Designing an antibody Fv against a DUF1858 domain-containing protein

The target is a DUF1858 domain-containing protein from the Parcubacteria group.

Target sequence: MKITRKTKLKEIINDEKLRTILEEFGFPCLFCPHMKSEIETLEIGYVCDNYGIDDKKLIKKLNE

Starting Fv, numbered sequentially along each chain: VH: QVQLVQSGAEVKKPGSSVKVSCKASGGTFRTSLIHWVRQAPGQGLEWMGGITIFLGKTDYNQRFKGRVTITADESTSTAYMELSSLRSEDTAVYYCARSEIGTRKTGGADYWGQGTLVTVSS VL: DIVMTQTPLSLSVTPGQPASISCRSSQSLLSEFDVNLLHWYLQKPGQSPQLLIYFASNRASGVPDRFSGSGSGTDFTLKISRVEAEDVGVYYCMQAFELPLTFGQGTKLEIK

In silico complex, binder last:
């Protein structure tokens, strides 16, 4: 699939390779109970904006 | 260094409400999860709820049956917990605590406020 | 709610001797990403709780290496290799696997 800023976290979180990339870039704890309910609606770009993560670099890496 | 400073002790009547503040300094408030935990005299720790700041999302322990309201003000880096319909059983020390919501370093509540004693007596 | 059971509830230790505290959960705390969502806290007399161990086995910043955590799933252990006077207080395990977050009853450590 093509991953963009609008891709929801639920669509990629169960892929171990993609999840590892998210963690390397400093994404929040997506398996913690405070986050689990939000993965269906949270978009990659929104998280990047709030955590100061370079969304262009991340999205490039996720689509490799 | 992250520091959490809470408002002072309060004495309240049954049936009233109390609002405890928790001001955070040092570190990043927006990426924090602020917990509220209480401890009745001589008792253990009880999680009341928390707020995930950047989401504006609150989660509550249902044991309090909607009596707890947690809010935050990012402009002052301050979280609040309000407990309504106070009973004598609500006499406790109320703590705020902070977690970084990340997979990096720490998953637990790594910084705690000094505690706020709330005494409910008739 | 996940019930956390600590044993013992109290222990008295001669300085320099080891101590061991058990924490058992009513269901597995192992996430599908192989992380145990279990933390340990110490509350020294008159103080706020402080984080000792996160994700079952990682020492928090500033925690001496005589503290170690182990276990997985439902059974967890906190060990102090050589108890010192400053270690007195109440030790709590807490699960962070699901809401509401829940603590064990606490284990009071005293110097004999």

Every structure here, and every gain, loss or tie, is computed rather than measured.

1. What happens when H:G102R puts a long side chain into CDR-H3? The glycine only grazes F27, P28 and C29 (target residues are unprefixed; H: and L: mark the antibody's heavy and light chains). Predicted binding is stronger, and this variant becomes the template for further mutations. The arginine hydrogen-bonds to the G26 backbone, forms a backbone-to-backbone hydrogen bond with C29 and rests against Y51. Its reach and hydrogen-bond donors probably engage surface that glycine leaves unused.

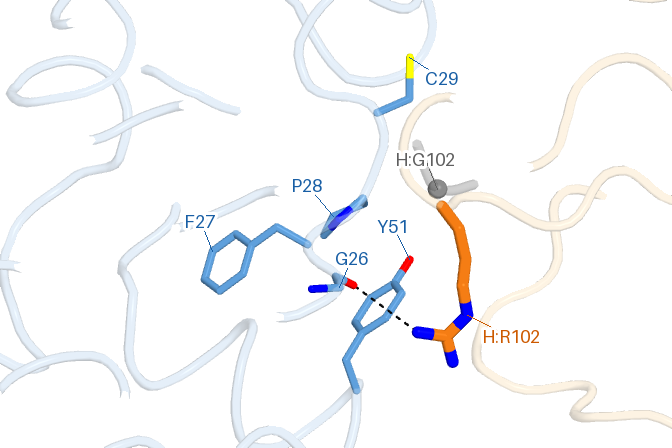
H:G102R, with the old residue in gray, the new in orange, and target residues G26, F27, P28, C29 and Y51 in blue. Only one of the repeated predictions is pictured each time, with dashes for its possible hydrogen bonds; the text follows the consensus of the predictions, so the two can differ.

2. How does L:L37D fare, given that this CDR-L1 leucine lies against F31? It scores below the template. The aspartate makes no lasting target contact, and L:F33 loses touch with I13. A short, charged side chain is probably a poor partner for the nonpolar F31 ring.

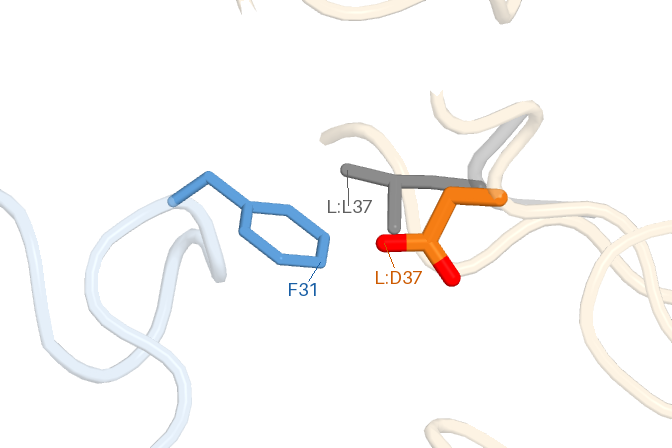
L:L37D beside target residue F31.

3. In the same loop, L:S31 only brushes F31, so what does L:S31R do? Predicted affinity falls. The arginine reaches F31 but lies near the positive K36. L:F33 trades I13 and F31 for E16, and H:R104 loses its salt bridge to E23. Charge repulsion and a displaced neighbor likely outweigh the added contact.

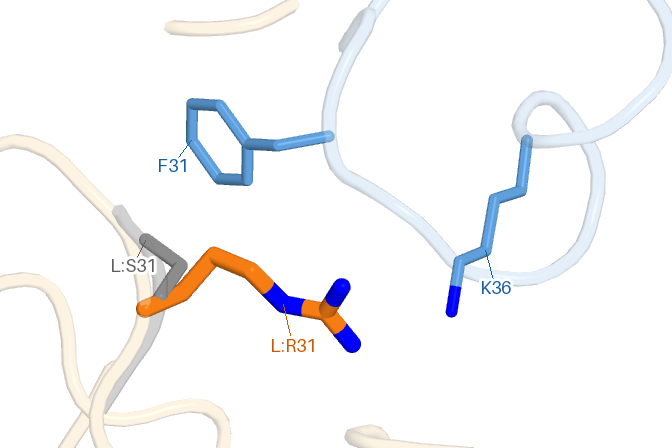
L:S31R with target residues F31 and K36.

4. What about H:L55D/H:I101L? In CDR-H2, H:L55 touches E38 and L42, while H:I101 in CDR-H3 meets M35 and hydrogen-bonds to Y51 through its backbone. Predicted binding is weaker, so the template stays. The complex is too uncertain to read new contacts from. Aspartate near the acidic E38 could be repelled, but this variant alone cannot separate the mutations.

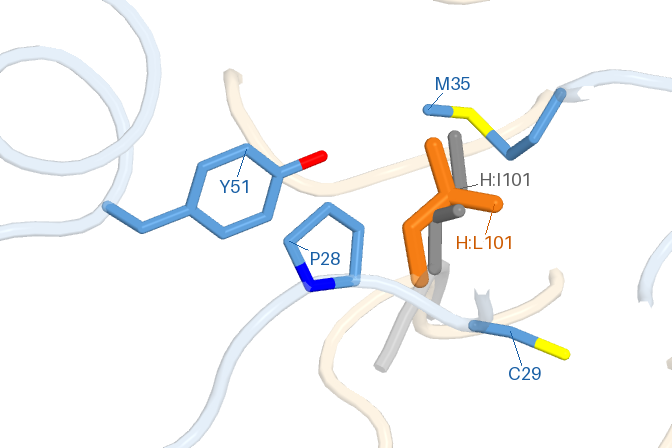
H:I101L with target residues P28, C29, M35 and Y51.

5. And H:I101L alone, replacing that same isoleucine beside M35 and Y51? Predicted affinity rises, and the leucine is carried forward. It keeps the backbone hydrogen bond to Y51 but loses the M35 packing, so the contacts do not explain the gain. The comparison does point to H:L55D as the liability in the previous variant.

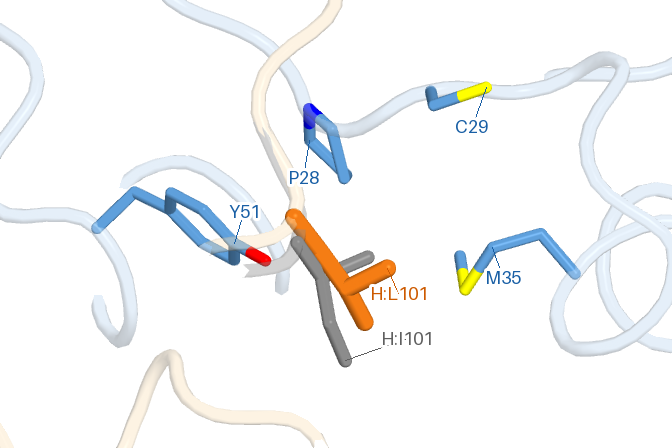
H:I101L among target residues P28, C29, M35 and Y51.

6. What follows from exchanging a ring for a branched chain with H:F54L? This CDR-H2 phenylalanine sits against Y46, N50 and Y51, with a backbone hydrogen bond to Y46. The variant scores far below the template. Leucine retains N50 and Y51 but loses Y46; H:L55 also leaves E38 and L42, and H:R30 loses its hydrogen bond to N50. The broad ring appears to seat this whole region.

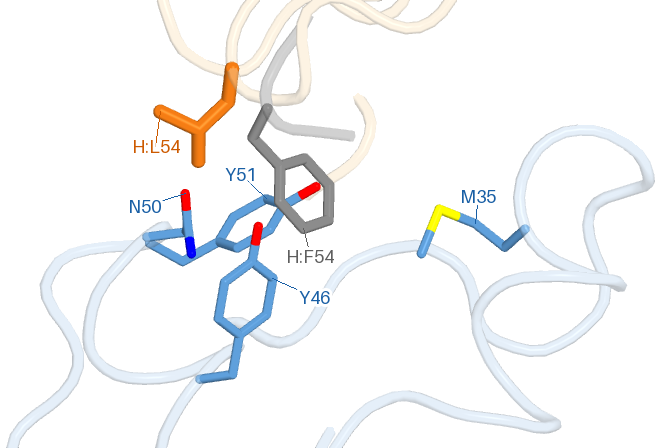
H:F54L with target residues M35, Y46, N50 and Y51.

7. What if one threonine shrinks and another grows, as in H:T31S/H:T103I? H:T31 in CDR-H1 touches Y51, and H:T103 in CDR-H3 touches E23 and F31 while bonding backbone to backbone with F27. Predicted affinity falls. Serine still meets Y51, and isoleucine keeps E23 and the F27 bond while exchanging F31 for C29. That exchange may matter, but neither mutation can be singled out.

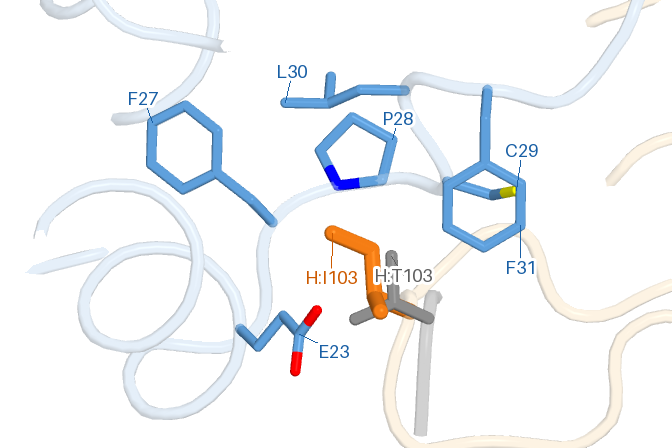
H:T103I with target residues E23, F27, C29 and F31 and their neighbors.

8. How does the target respond to H:R104K/L:L99R? The CDR-H3 arginine lies against E23, and the CDR-L3 leucine against P33 and H34. Predicted binding is much weaker. Lysine keeps E23, the new arginine touches H34 and hydrogen-bonds to the P33 backbone, and H:K57 gains a salt bridge to E38. However, L:L101 loses H34. Putting charge among the leucines around H34 may cost more than the polar bonds repay, though the lysine could also contribute.

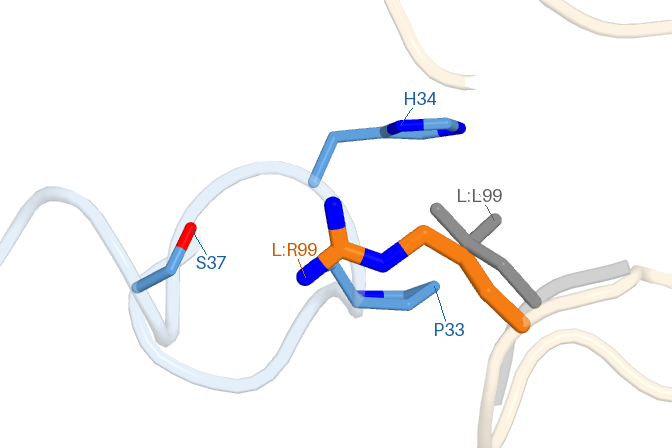
L:L99R with target residues P33, H34 and S37.

9. Does H:T106S matter, at a CDR-H3 position with no stable target contact? The variant scores level with the template, which is retained. Serine skims C29 and H:F54 picks up M35. The missing methyl group probably does little at this peripheral site.

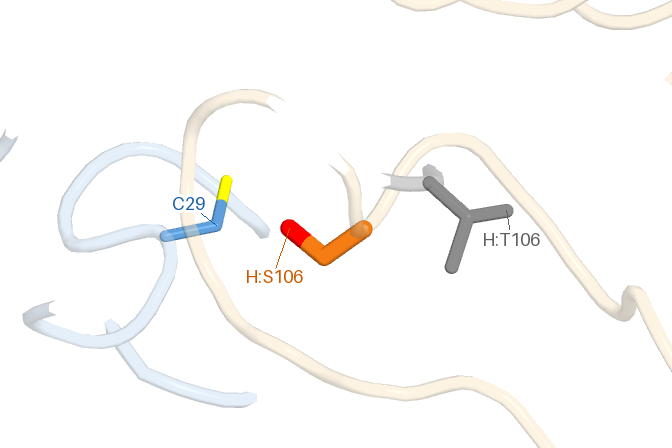
H:T106S near target residue C29.

10. What comes of L:F55D, where a CDR-L2 phenylalanine leans on F31? Predicted affinity falls. The aspartate has no persistent contact with the target. As with L:L37D, the likely cause is the loss of nonpolar cover for F31.

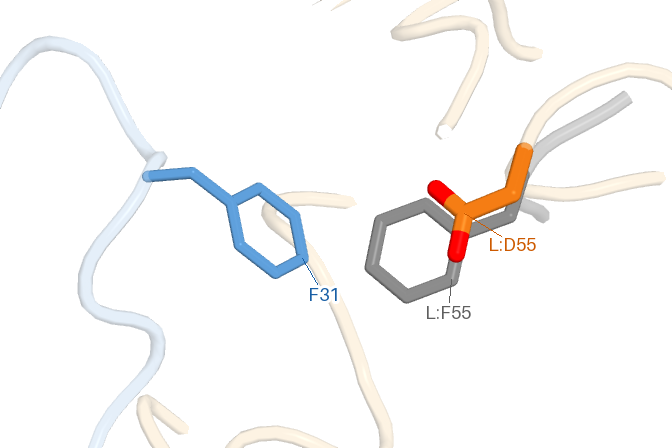
L:F55D beside target residue F31.

11. Where does the conservative pair H:R30K/H:T103S lead? The CDR-H1 arginine touches and hydrogen-bonds to N50; the threonine meets E23 and F31 and shares a backbone hydrogen bond with F27. The variant scores above the template and replaces it. Lysine preserves the N50 interactions, serine only grazes F27, and H:F54 gains M35. Smaller side chains may let the loops settle differently, but the M35 contact also appeared with the neutral H:T106S, so the cause remains unclear.

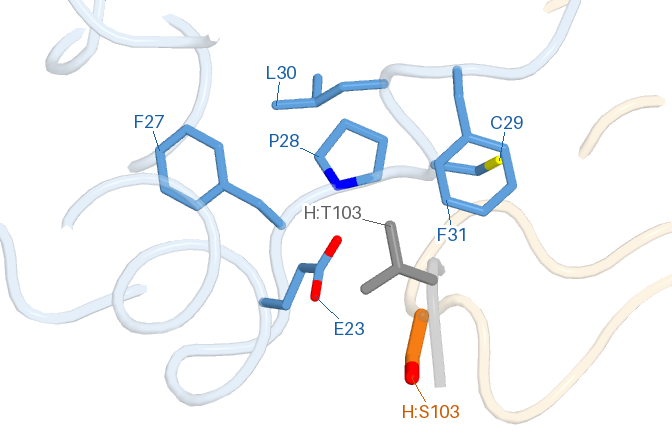
H:T103S with target residues E23, F27 and F31 and their neighbors.

12. What does a ring do in place of the threonine touching Y51, as in H:T31F? Predicted affinity falls sharply. The phenylalanine contacts N50 as well as Y51, so lost contacts are not the explanation. Its bulk may crowd a patch already occupied by H:K30 and H:F54.

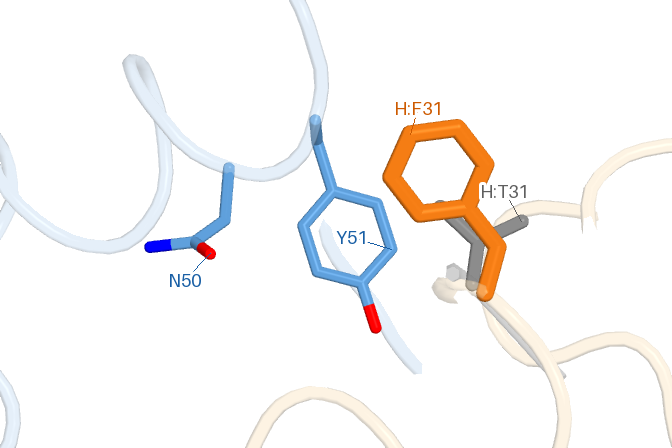
H:T31F with target residues N50 and Y51.

13. What if H:T106G removes the side chain of a threonine that has no firm hold on the target? Predicted binding is essentially unchanged, and the template stands. Glycine makes no stable contact either, and H:K30 loses its hydrogen bond to N50 without evident cost. As with serine, this side chain seems to matter little.

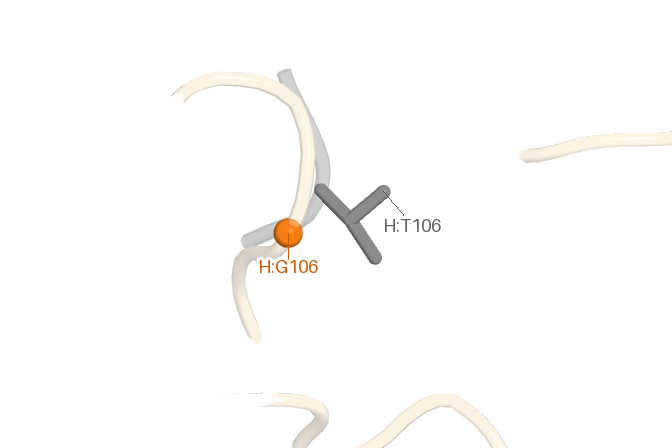
H:T106G, with no target residue near enough to draw.

14. How does H:L101G/H:R102I turn out? In the current template, the leucine lightly brushes F27, P28, C29 and Y51, and the arginine rests on Y51. Predicted binding is far weaker. Glycine holds no contact, and isoleucine merely skims C29. Packing also disappears between H:K30 and N50, H:F54 and M35, and H:R104 and E23. The pair probably unsettles CDR-H3 and the wider fit, though their shares are unknown.

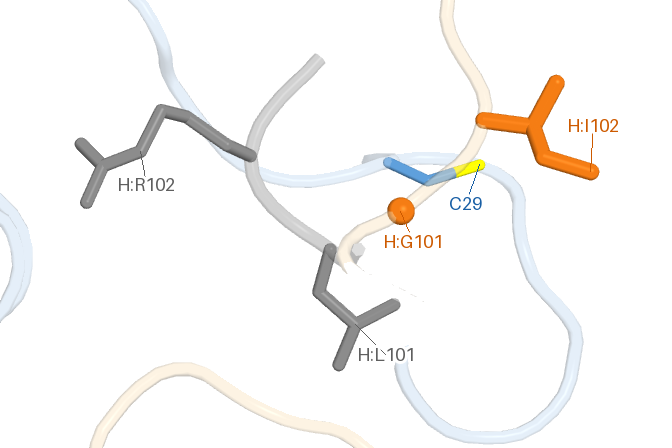
H:L101G/H:R102I near target residue C29, with the old binder overlaid on the new pose.

15. What results from H:L33I/H:S103T, given that the CDR-H1 leucine touches H34 and the serine just reaches F27? Predicted affinity holds about steady, and the template is kept. Both new residues retain those contacts; H:L101 gains P28 and M35, while L:L101 loses H34. These similar side chains may be interchangeable, or their effects may cancel.

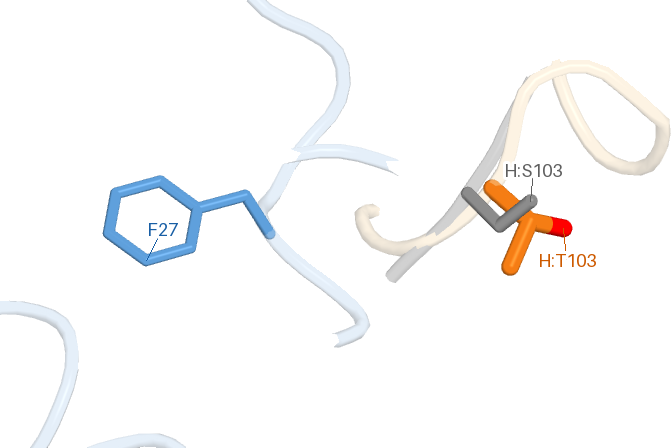
H:S103T beside target residue F27.

The best design is variant 11, which carries H:R30K/H:I101L/H:G102R/H:T103S. It scores far above the starting Fv, and its interface is predicted with moderate confidence.

Final sequence: VH: QVQLVQSGAEVKKPGSSVKVSCKASGGTFKTSLIHWVRQAPGQGLEWMGGITIFLGKTDYNQRFKGRVTITADESTSTAYMELSSLRSEDTAVYYCARSELRSRKTGGADYWGQGTLVTVSS VL: DIVMTQTPLSLSVTPGQPASISCRSSQSLLSEFDVNLLHWYLQKPGQSPQLLIYFASNRASGVPDRFSGSGSGTDFTLKISRVEAEDVGVYYCMQAFELPLTFGQGTKLEIK

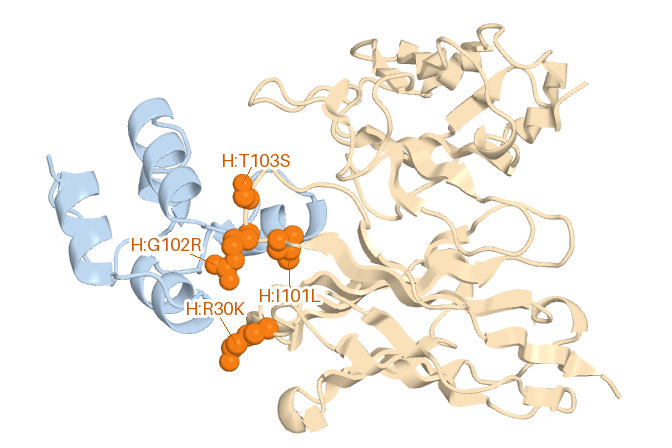
The final complex, with the target in pale blue, the binder in pale orange, and side chains that differ from the start as orange spheres.

What, then, does this target want from a binder? Around Y46, N50 and Y51, the predictions favor an aromatic ring at H:54, a modest side chain such as threonine at H:31, and a long hydrogen-bond donor at H:30. In CDR-H3 they favor leucine at H:101 and arginine at H:102, whose Y51 contact persists in the final model. Lysine at H:30 and serine at H:103 are supported only as a pair, while H:106 tolerates smaller residues.

They also favor nonpolar cover elsewhere: L:F33, L:V35, L:L37 and L:F55 around F31; H:L55 against E38 and L42; and aliphatic side chains at H:33, L:99 and L:101 around H34. They disfavor aspartate in place of the nonpolar residues facing F31 or E38, arginine near K36, bulk at H:31, and shrinking H:101 and H:102 together. Arginine at L:99 is also suspect. An added contact alone is a poor guide to predicted affinity, especially when neighboring residues lose theirs.